# Shaping a nanobody against a Burkholderia toxin

The target is a toxin from Burkholderia, or possibly one domain of it.

Target sequence: MPAKVRVVRLTPLAETDLEEIWLYTFETWSIEQAERYVGELTAAFERLARGEWVGRPSRARDGYLRCLVGSHVVFFRETAHTLDVIRVLHQRMDVDRYL

Starting nanobody, numbered sequentially along the chain: EVQLVESGGGVVQPGGSLRLSCAASGFTSGFRLMYWYRQAAGIERELIASIYKSGNKNYVDSVKGRFTISRDNSENTMYLQMNSLRAEDTGLYYCASVQWDRDRGLRLKIYWGQGTLVTVSS

Predicted complex (target, then binder):
């Protein structure tokens, strides 16, 4: 039975987060690694949107969920129809300052 | 279609100045982060400066104090003011930006201009 599928939406800050991750990965390793790693992050959004992965509650804000992907934590919200990606922050960042 | 077009390159003497421009067009989300790269003959392309839409700037050490990156958001144009030019600054200068390729889902792609040549010679 197909599950209800949410549409992935990115906030402008989440878009900027991914742009910075892409460039960092490109400069550090290669274009192929940048495409692969950012692709893993965006594939995670799709898995979360399909309900294949379930986020944990985030203590930073009520109603936010989190999911670790590689070296980054995806912070998001869910509605009945959307998965809203709020930020994608390195796992060592102080989330209280950036959320 | 995303397009980046550089201009302002030329031949100058050591100690001289040039101002490069990068005109950007063809995207829906704006240019949030833009870059200047350079490539000397036989060397890999190197990032030298970046600028956010907010105006925040970064430079590599070899150009700090000599080069200034800036942008005009109303014209979608980025600039590189190059002062105190040295022979080792000779090369092809590219602007670049990482943009979302929404035609292929949630994918990021780096876009390059064609480059503008800077020659610093006596």
């Amino acid at each position: 039975m197909p599950a209800k599928v949410r549409v992935v939406r990115l906030t402008p800050l989440a878009e900027t987060d991914l742009e910075e991750i892409w460039l960092y990965t490109f400069e550090t390793w290669s274009i192929e690694q940048a495409e692969r790693y950012v692709g893993e992050l965006t594939a995670a959004f799709e898995r979360l949107a399909r309900g294949e992965w379930v986020g944990r509650p985030s203590r930073a804000r009520d109603g936010y969920l989190r999911c670790l992907v590689g070296s980054h934590v995806v912070f998001f919200r869910e509605t009945a129809h959307t998965l809203d990606v709020i930020r994608v922050l390195h796992q060592r960042m102080d989330v209280d300052r950036y959320l | 279609e995303v397009q980046l077009v550089e201009s302002g390159g030329g031949v100058v003497q050591p100690g001289g100045s040039l101002r490069l421009s990068c005109a950007a067009s063809g995207f829906t989300s704006g240019f949030r982060l833009m870059y200047w790269y350079r490539q000397a003959a036989g060397i890999e392309r190197e990032l030298i400066a970046s600028i956010y839409k907010s105006g925040n700037k970064n430079y590599v050490d070899s150009v700090k104090g000599r080069f200034t990156i800036s942008r005009d958001n109303s014209e979608n144009t980025m600039y590189l003011q190059m002062n105190s030019l040295r022979a080792e600054d000779t090369g092809l200068y590219y602007c670049a930006s990482v943009q979302w390729d929404r035609d292929r889902g949630l994918r990021l792609k780096i876009y390059w201009g064609q480059g503008t040549l800077v020659t610093v010679s006596s």

Every structure and outcome here is a computed prediction, and none comes from measurement.

## The binder loops along the target's E15 to L23 helical stretch

What happens with Y52S+K109P, in the binder's CDR2 and CDR3 loops? The pair is expected to hurt. Binder Y52 lies against target E20 and hydrogen-bonds to it, while K109 has no lasting contact. Serine may be too short, or proline may distort the loop, but the mutant cannot be placed reliably on the target, so the cause stays open.

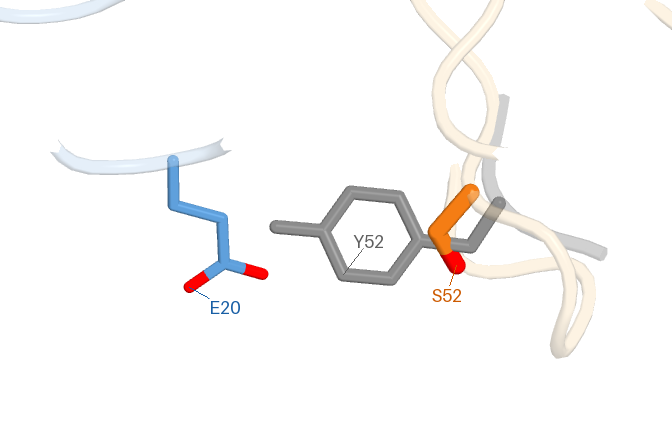
Y52S overlaid on the earlier pose, with the old side chain in gray, the new one in orange and target E20 in blue. Throughout, dashed lines are the polar contacts of just the one model drawn; the text counts only contacts that most of the models share.

How does W100Y+R102K in CDR3 fare? It is a poorer predicted binder than the starting design. Binder W100 rests on target L10, E15 and L18 and hydrogen-bonds to E19, while binder R102 forms a salt bridge with E15. The replacements keep an aromatic ring and a positive charge, yet no dependable pose emerges, suggesting that exact shape matters in at least one position.

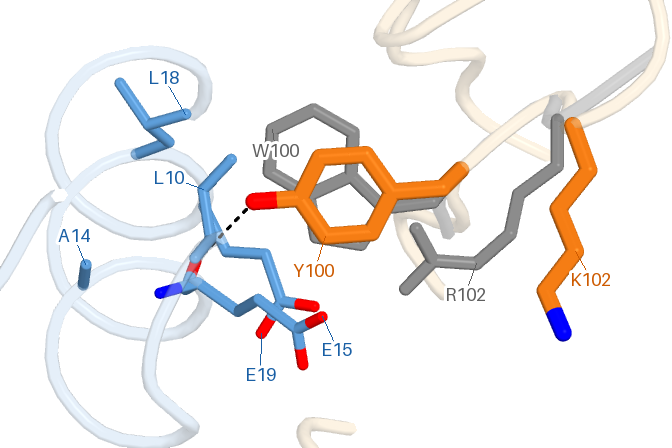
W100Y+R102K with target L10, A14, E15, L18 and E19.

Does removing a hydroxyl from CDR1 with Y35F matter? It is expected to help, and this mutant becomes the best design so far. Either ring sits against target L23, and binder R32 now also leans on target E19. A plain phenyl ring probably suits the nonpolar leucine, since a hydroxyl is costly to bury without a partner.

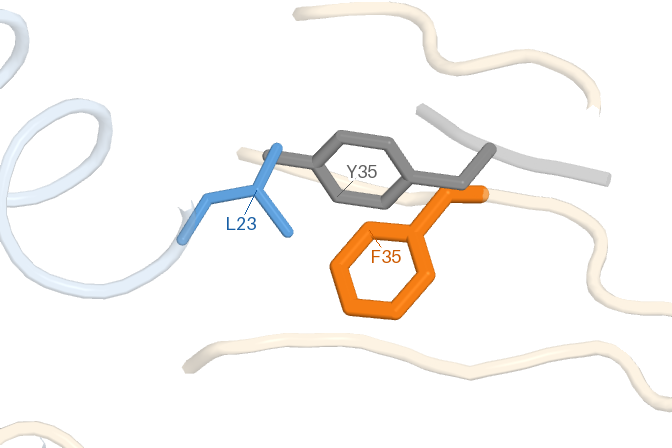
Y35F beside target L23.

What about R102Y in CDR3? This replacement is expected to hurt. In the best design so far, R102 has no steady partner, and tyrosine only grazes target E15. Losing a positive charge near an acidic surface may be the cost, though the contacts explain little.

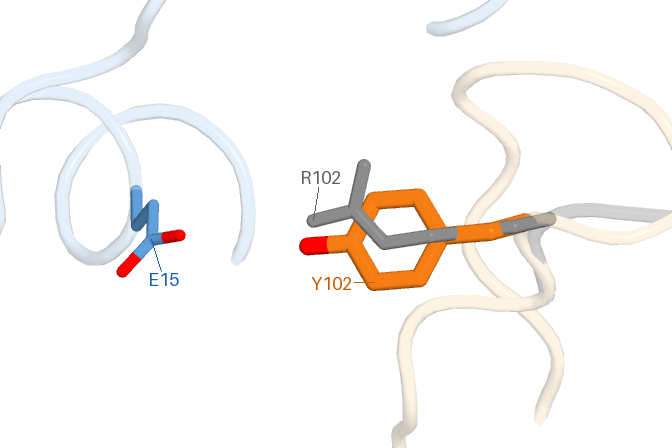
R102Y near target E15.

What does V98F do at the base of CDR3? It gives a better predicted binder and is kept. Valine touches target W22, whereas phenylalanine also reaches E19, plausibly filling space along the helix. Nearby, binder Y37 gains target L23 and binder R102 hydrogen-bonds to the backbone of target V8, although binder R32 loses its salt bridge to E19.

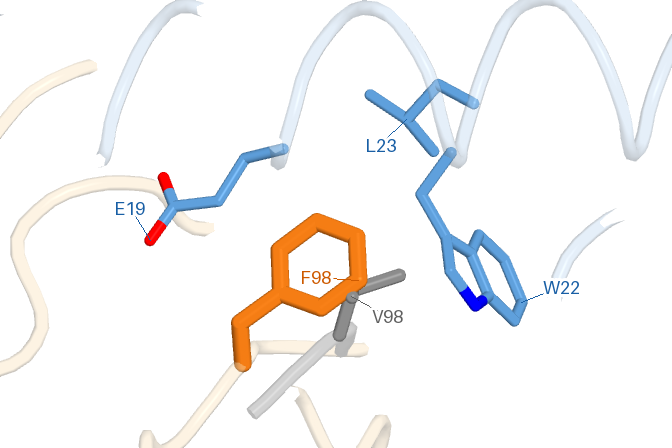
V98F with target E19, W22 and L23.

## CDR3 and its neighbors, from the target's strand to W22

How does N58R+L106V, spanning CDR2 and CDR3, compare? It is expected to help, and both replacements carry forward. Binder L106 contacts target L10, T42 and F45. The smaller valine settles on the target's strand at V8 and L10, and the backbone hydrogen bond moves from target T42 to E46. Neither residue at binder position 58 has a steady contact in this model, and this mutant alone cannot apportion the credit.

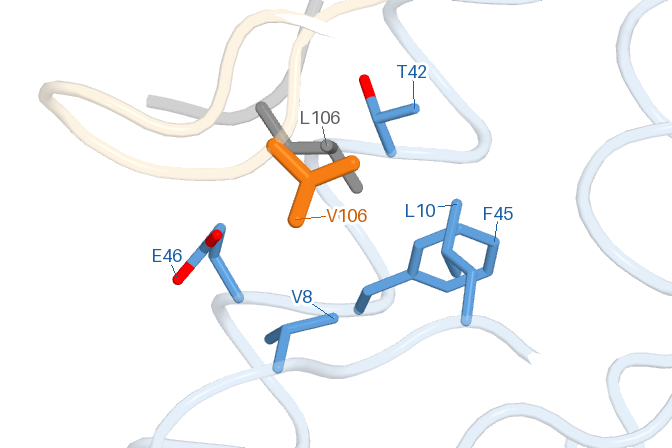
L106V among target V8, L10, T42, F45 and E46.

What follows from W100M+I110H, both in CDR3? The result is a far poorer predicted binder. Methionine lacks the broad ring that W100 lays over target L10, E15 and L18, and cannot donate its hydrogen bond to E19. Histidine puts a more polar group where I110 meets target W22. Either could be responsible, and the mutant has no trustworthy pose to inspect.

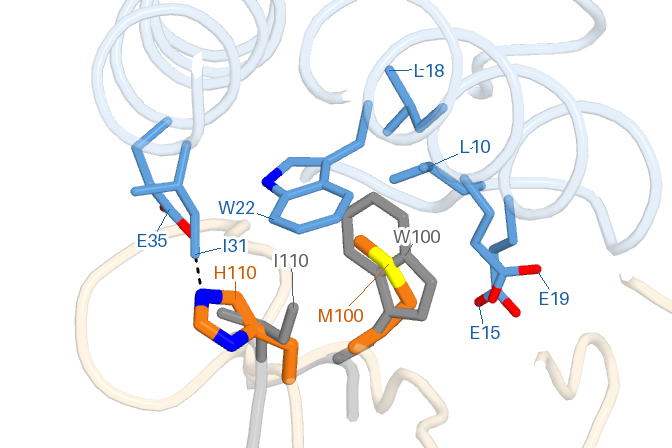
W100M+I110H with target L10, E15, L18, E19, W22, I31 and E35.

What if F98V restores the original valine? That is expected to hurt badly. Binder F98 now spans target E19, W22 and L23, while valine holds on to none of them. The hydrogen bond from binder Y52 to target E20 also disappears. Position 98 seems to need more reach than valine offers.

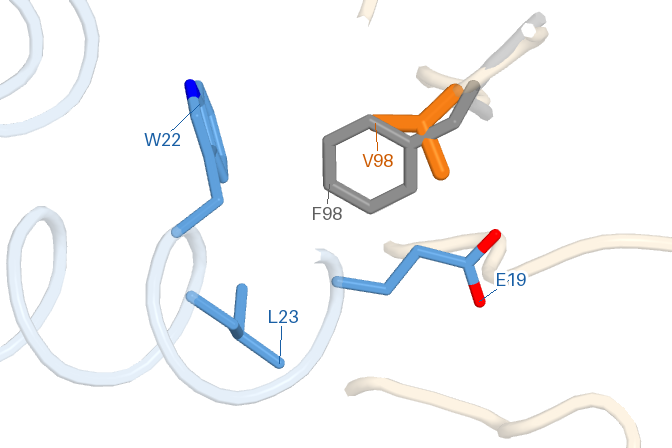
F98V facing target E19, W22 and L23.

How does I110R, late in CDR3, turn out? This mutant is a much poorer predicted binder. Isoleucine rests on target W22, whereas arginine forms a salt bridge with target E35, and the whole binder shifts. Binder L33 and F35 leave target L23, and binder Y37 leaves target F26. The new charge pair apparently cannot repay the lost hydrophobic packing.

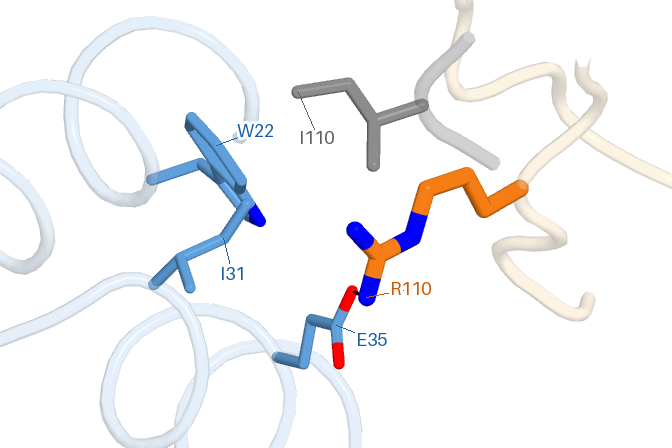
I110R with target W22, I31 and E35.

And G105R, in the middle of CDR3? Predicted binding is essentially unchanged, so glycine stays. Glycine just brushes target E46, and arginine lies against it without a salt bridge, while binder W112 loses target I31. An opposite charge nearby brings no automatic benefit.

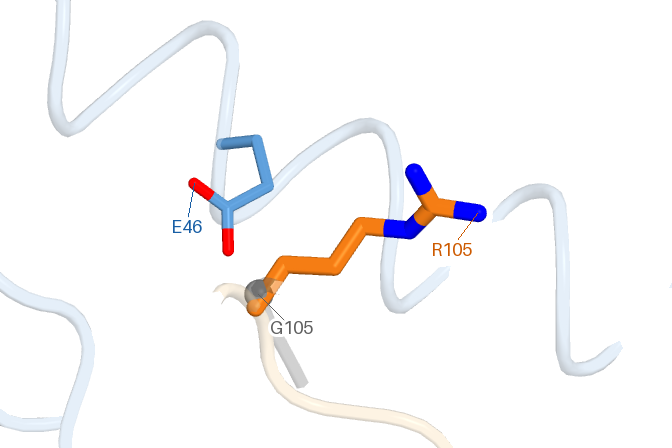
G105R beside target E46.

What happens when R102Y returns as part of S54D+R102Y? The pair is expected to help and gives the new best design so far. Binder R102, here salt-bridged to target E15, gives way to a tyrosine that hydrogen-bonds to E15 and covers target L10. Position 54 in CDR2 has no stable contact before or after. Tyrosine's different fate this time could reflect D54 or the intervening replacements, including those at 98 and 106 in the same loop.

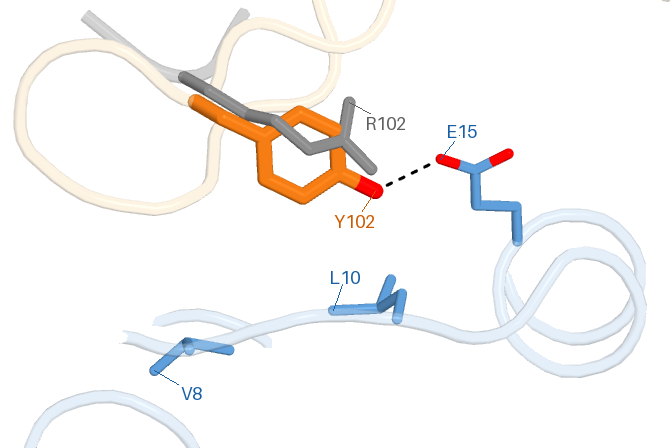
R102Y with target V8, L10 and E15.

Does going back to leucine with V106L change anything? It makes a poorer predicted binder. Both residues touch target L10 and T42 and keep the backbone hydrogen bond to E46, but leucine trades target V8 for F45. Binder E44 also comes close to the like-charged target E32. With this position isolated, compact valine looks the better fit against the strand.

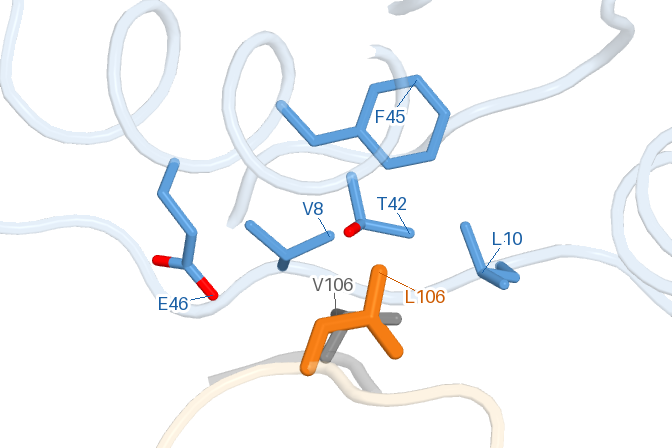
V106L among target V8, L10, T42, F45 and E46.

What does a charge at the base of CDR3, F98K, do? It leaves predicted binding about level, and F98 is retained. Lysine keeps target W22, gives up E19 and L23, and forms a salt bridge with target E35. Binder Y52 picks up E19 and L23, while other packing is lost. Lysine's long carbon stem and charged tip may together compensate for the ring.

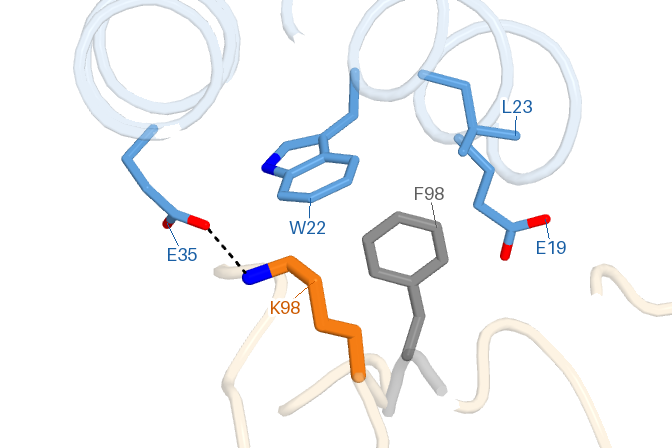
F98K with target E19, W22, L23 and E35.

## CDR2 and the other loops around target E15, E19 and E20

How does the binder respond to smaller side chains in Y52S+F98V? The combination is expected to hurt. Binder Y52 now rests on target T16, whereas serine only skims target E20. Valine at 98 keeps target E19 but loses W22 and L23. That agrees with F98V alone, leaving the serine's own effect unknown.

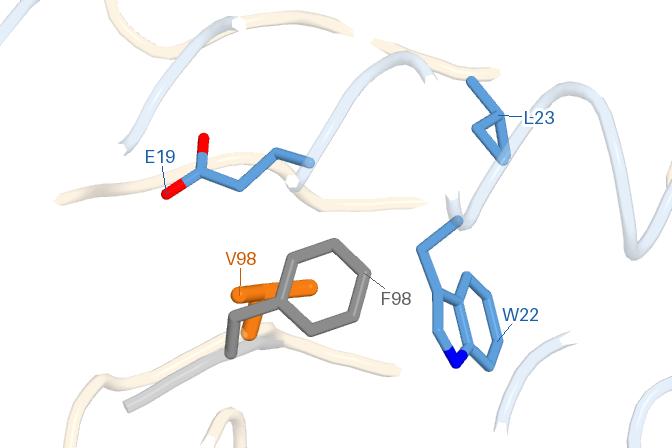
F98V, from Y52S+F98V, with target E19, W22 and L23.

What about restoring starting residues with R58N+F98V? This is a poorer predicted binder. In the best design so far, R58 has found a salt bridge to target E20, which neutral asparagine cannot make. Valine scarcely reaches target E19 and misses W22 and L23. Both losses may contribute.

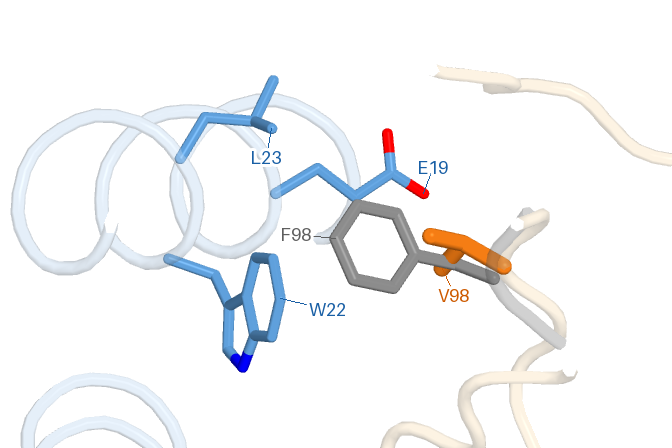
F98V, from R58N+F98V, with target E19, W22 and L23.

What do the larger side chains of Y52W+V106Y bring? They are expected to hurt. Tryptophan keeps target T16 and adds E20. Tyrosine lies along target V8, R9 and L10 and hydrogen-bonds to the L10 backbone, but gives up T42 and the bond to E46. Binder F98 also loses target L23, and binder Y102 loses target L10, so the added bulk may displace useful neighbors.

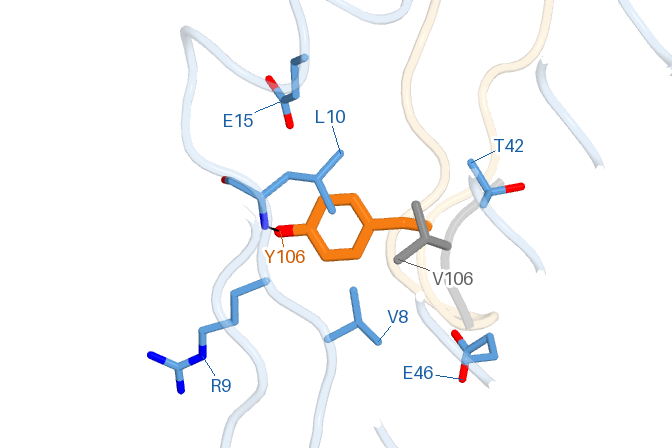
V106Y with target V8, R9, L10, E15, T42 and E46.

What if R58G removes a CDR2 side chain altogether? The mutant is a poorer predicted binder. The salt bridge to target E20 goes, as do the hydrogen bond from binder R32 to target T16 and the contact of binder F35 with target W22. This supports a role for arginine, although glycine's flexibility could also matter.

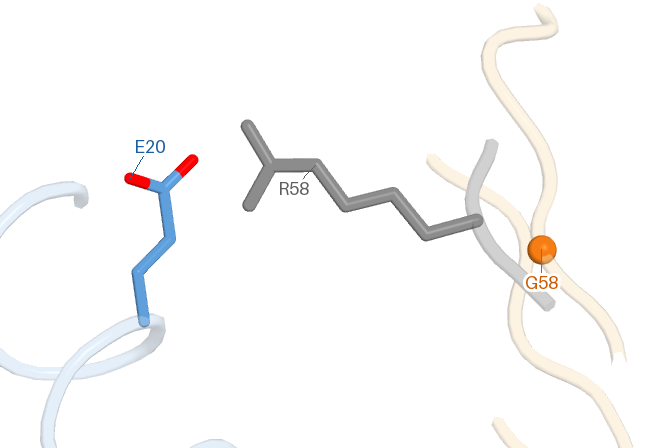
R58G near target E20.

How does L33E+R58H, in CDR1 and CDR2, fare? It is expected to hurt severely. Binder L33 lies against target E19 and L23. Glutamate still touches L23 but brings a negative charge close to E19, while histidine at 58 loses the salt bridge to target E20. Together they probably add repulsion and remove attraction along the same acidic helix.

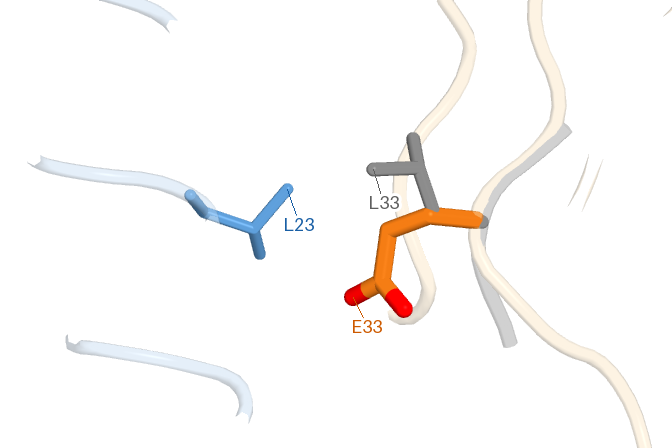
L33E beside target L23, with the old binder overlaid on the new pose.

What comes of F35Y+Y102R, which restores starting residues in CDR1 and CDR3? It yields a far poorer predicted binder. Tyrosine at 35 keeps target L23 but loses W22. Arginine at 102 makes a salt bridge with target E15 but no longer covers L10. Each gives up nonpolar contact, a plausible cause, though their shares cannot be separated.

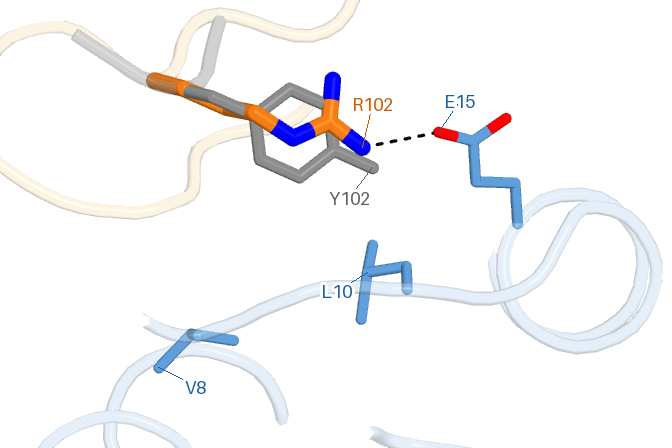
Y102R with target V8, L10 and E15.

## The whole interface

The best design overall carries Y35F+S54D+N58R+V98F+R102Y+L106V. It is a far better predicted binder than the start, with a confidently modelled interface.

Final sequence: EVQLVESGGGVVQPGGSLRLSCAASGFTSGFRLMFWYRQAAGIERELIASIYKDGNKRYVDSVKGRFTISRDNSENTMYLQMNSLRAEDTGLYYCASFQWDYDRGVRLKIYWGQGTLVTVSS

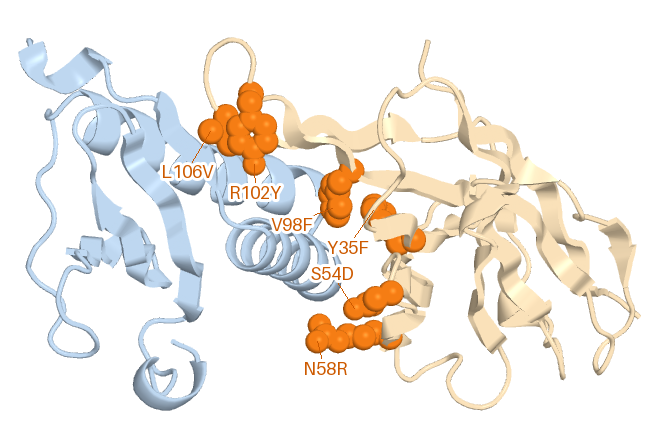
The final complex, with the target in pale blue, the binder in pale orange and side chains that differ from the start as orange spheres.

The predictions favor a binder that covers the target's hydrophobic W22, L23 and F26. Binder L33, F35, F98, L108 and I110 do this along with framework Y37, R45 and L47. Position 35 prefers phenylalanine to tyrosine. Position 98 appears to need reach, with phenylalanine and lysine about equal and valine poorer.

Toward the target's V8 and L10 strand, the favored arrangement is a compact valine at binder 106 with aromatic W100 and Y102, which combine packing with hydrogen bonds to target E19 and E15, respectively. The support for both rings comes from paired replacements, and Y102 depends on its surroundings. Along the acidic helix, the models favor positive partners: binder R58 for target E20, and the unvaried binder R32 for target E15 and E19.

The predictions argue against trading binder I110's packing for a salt bridge, and against leucine at 106. More tentatively, since these come in pairs, they disfavor an acid at binder 33 and extra bulk at 52 and 106. A new contact is worth weighing against the packing it displaces.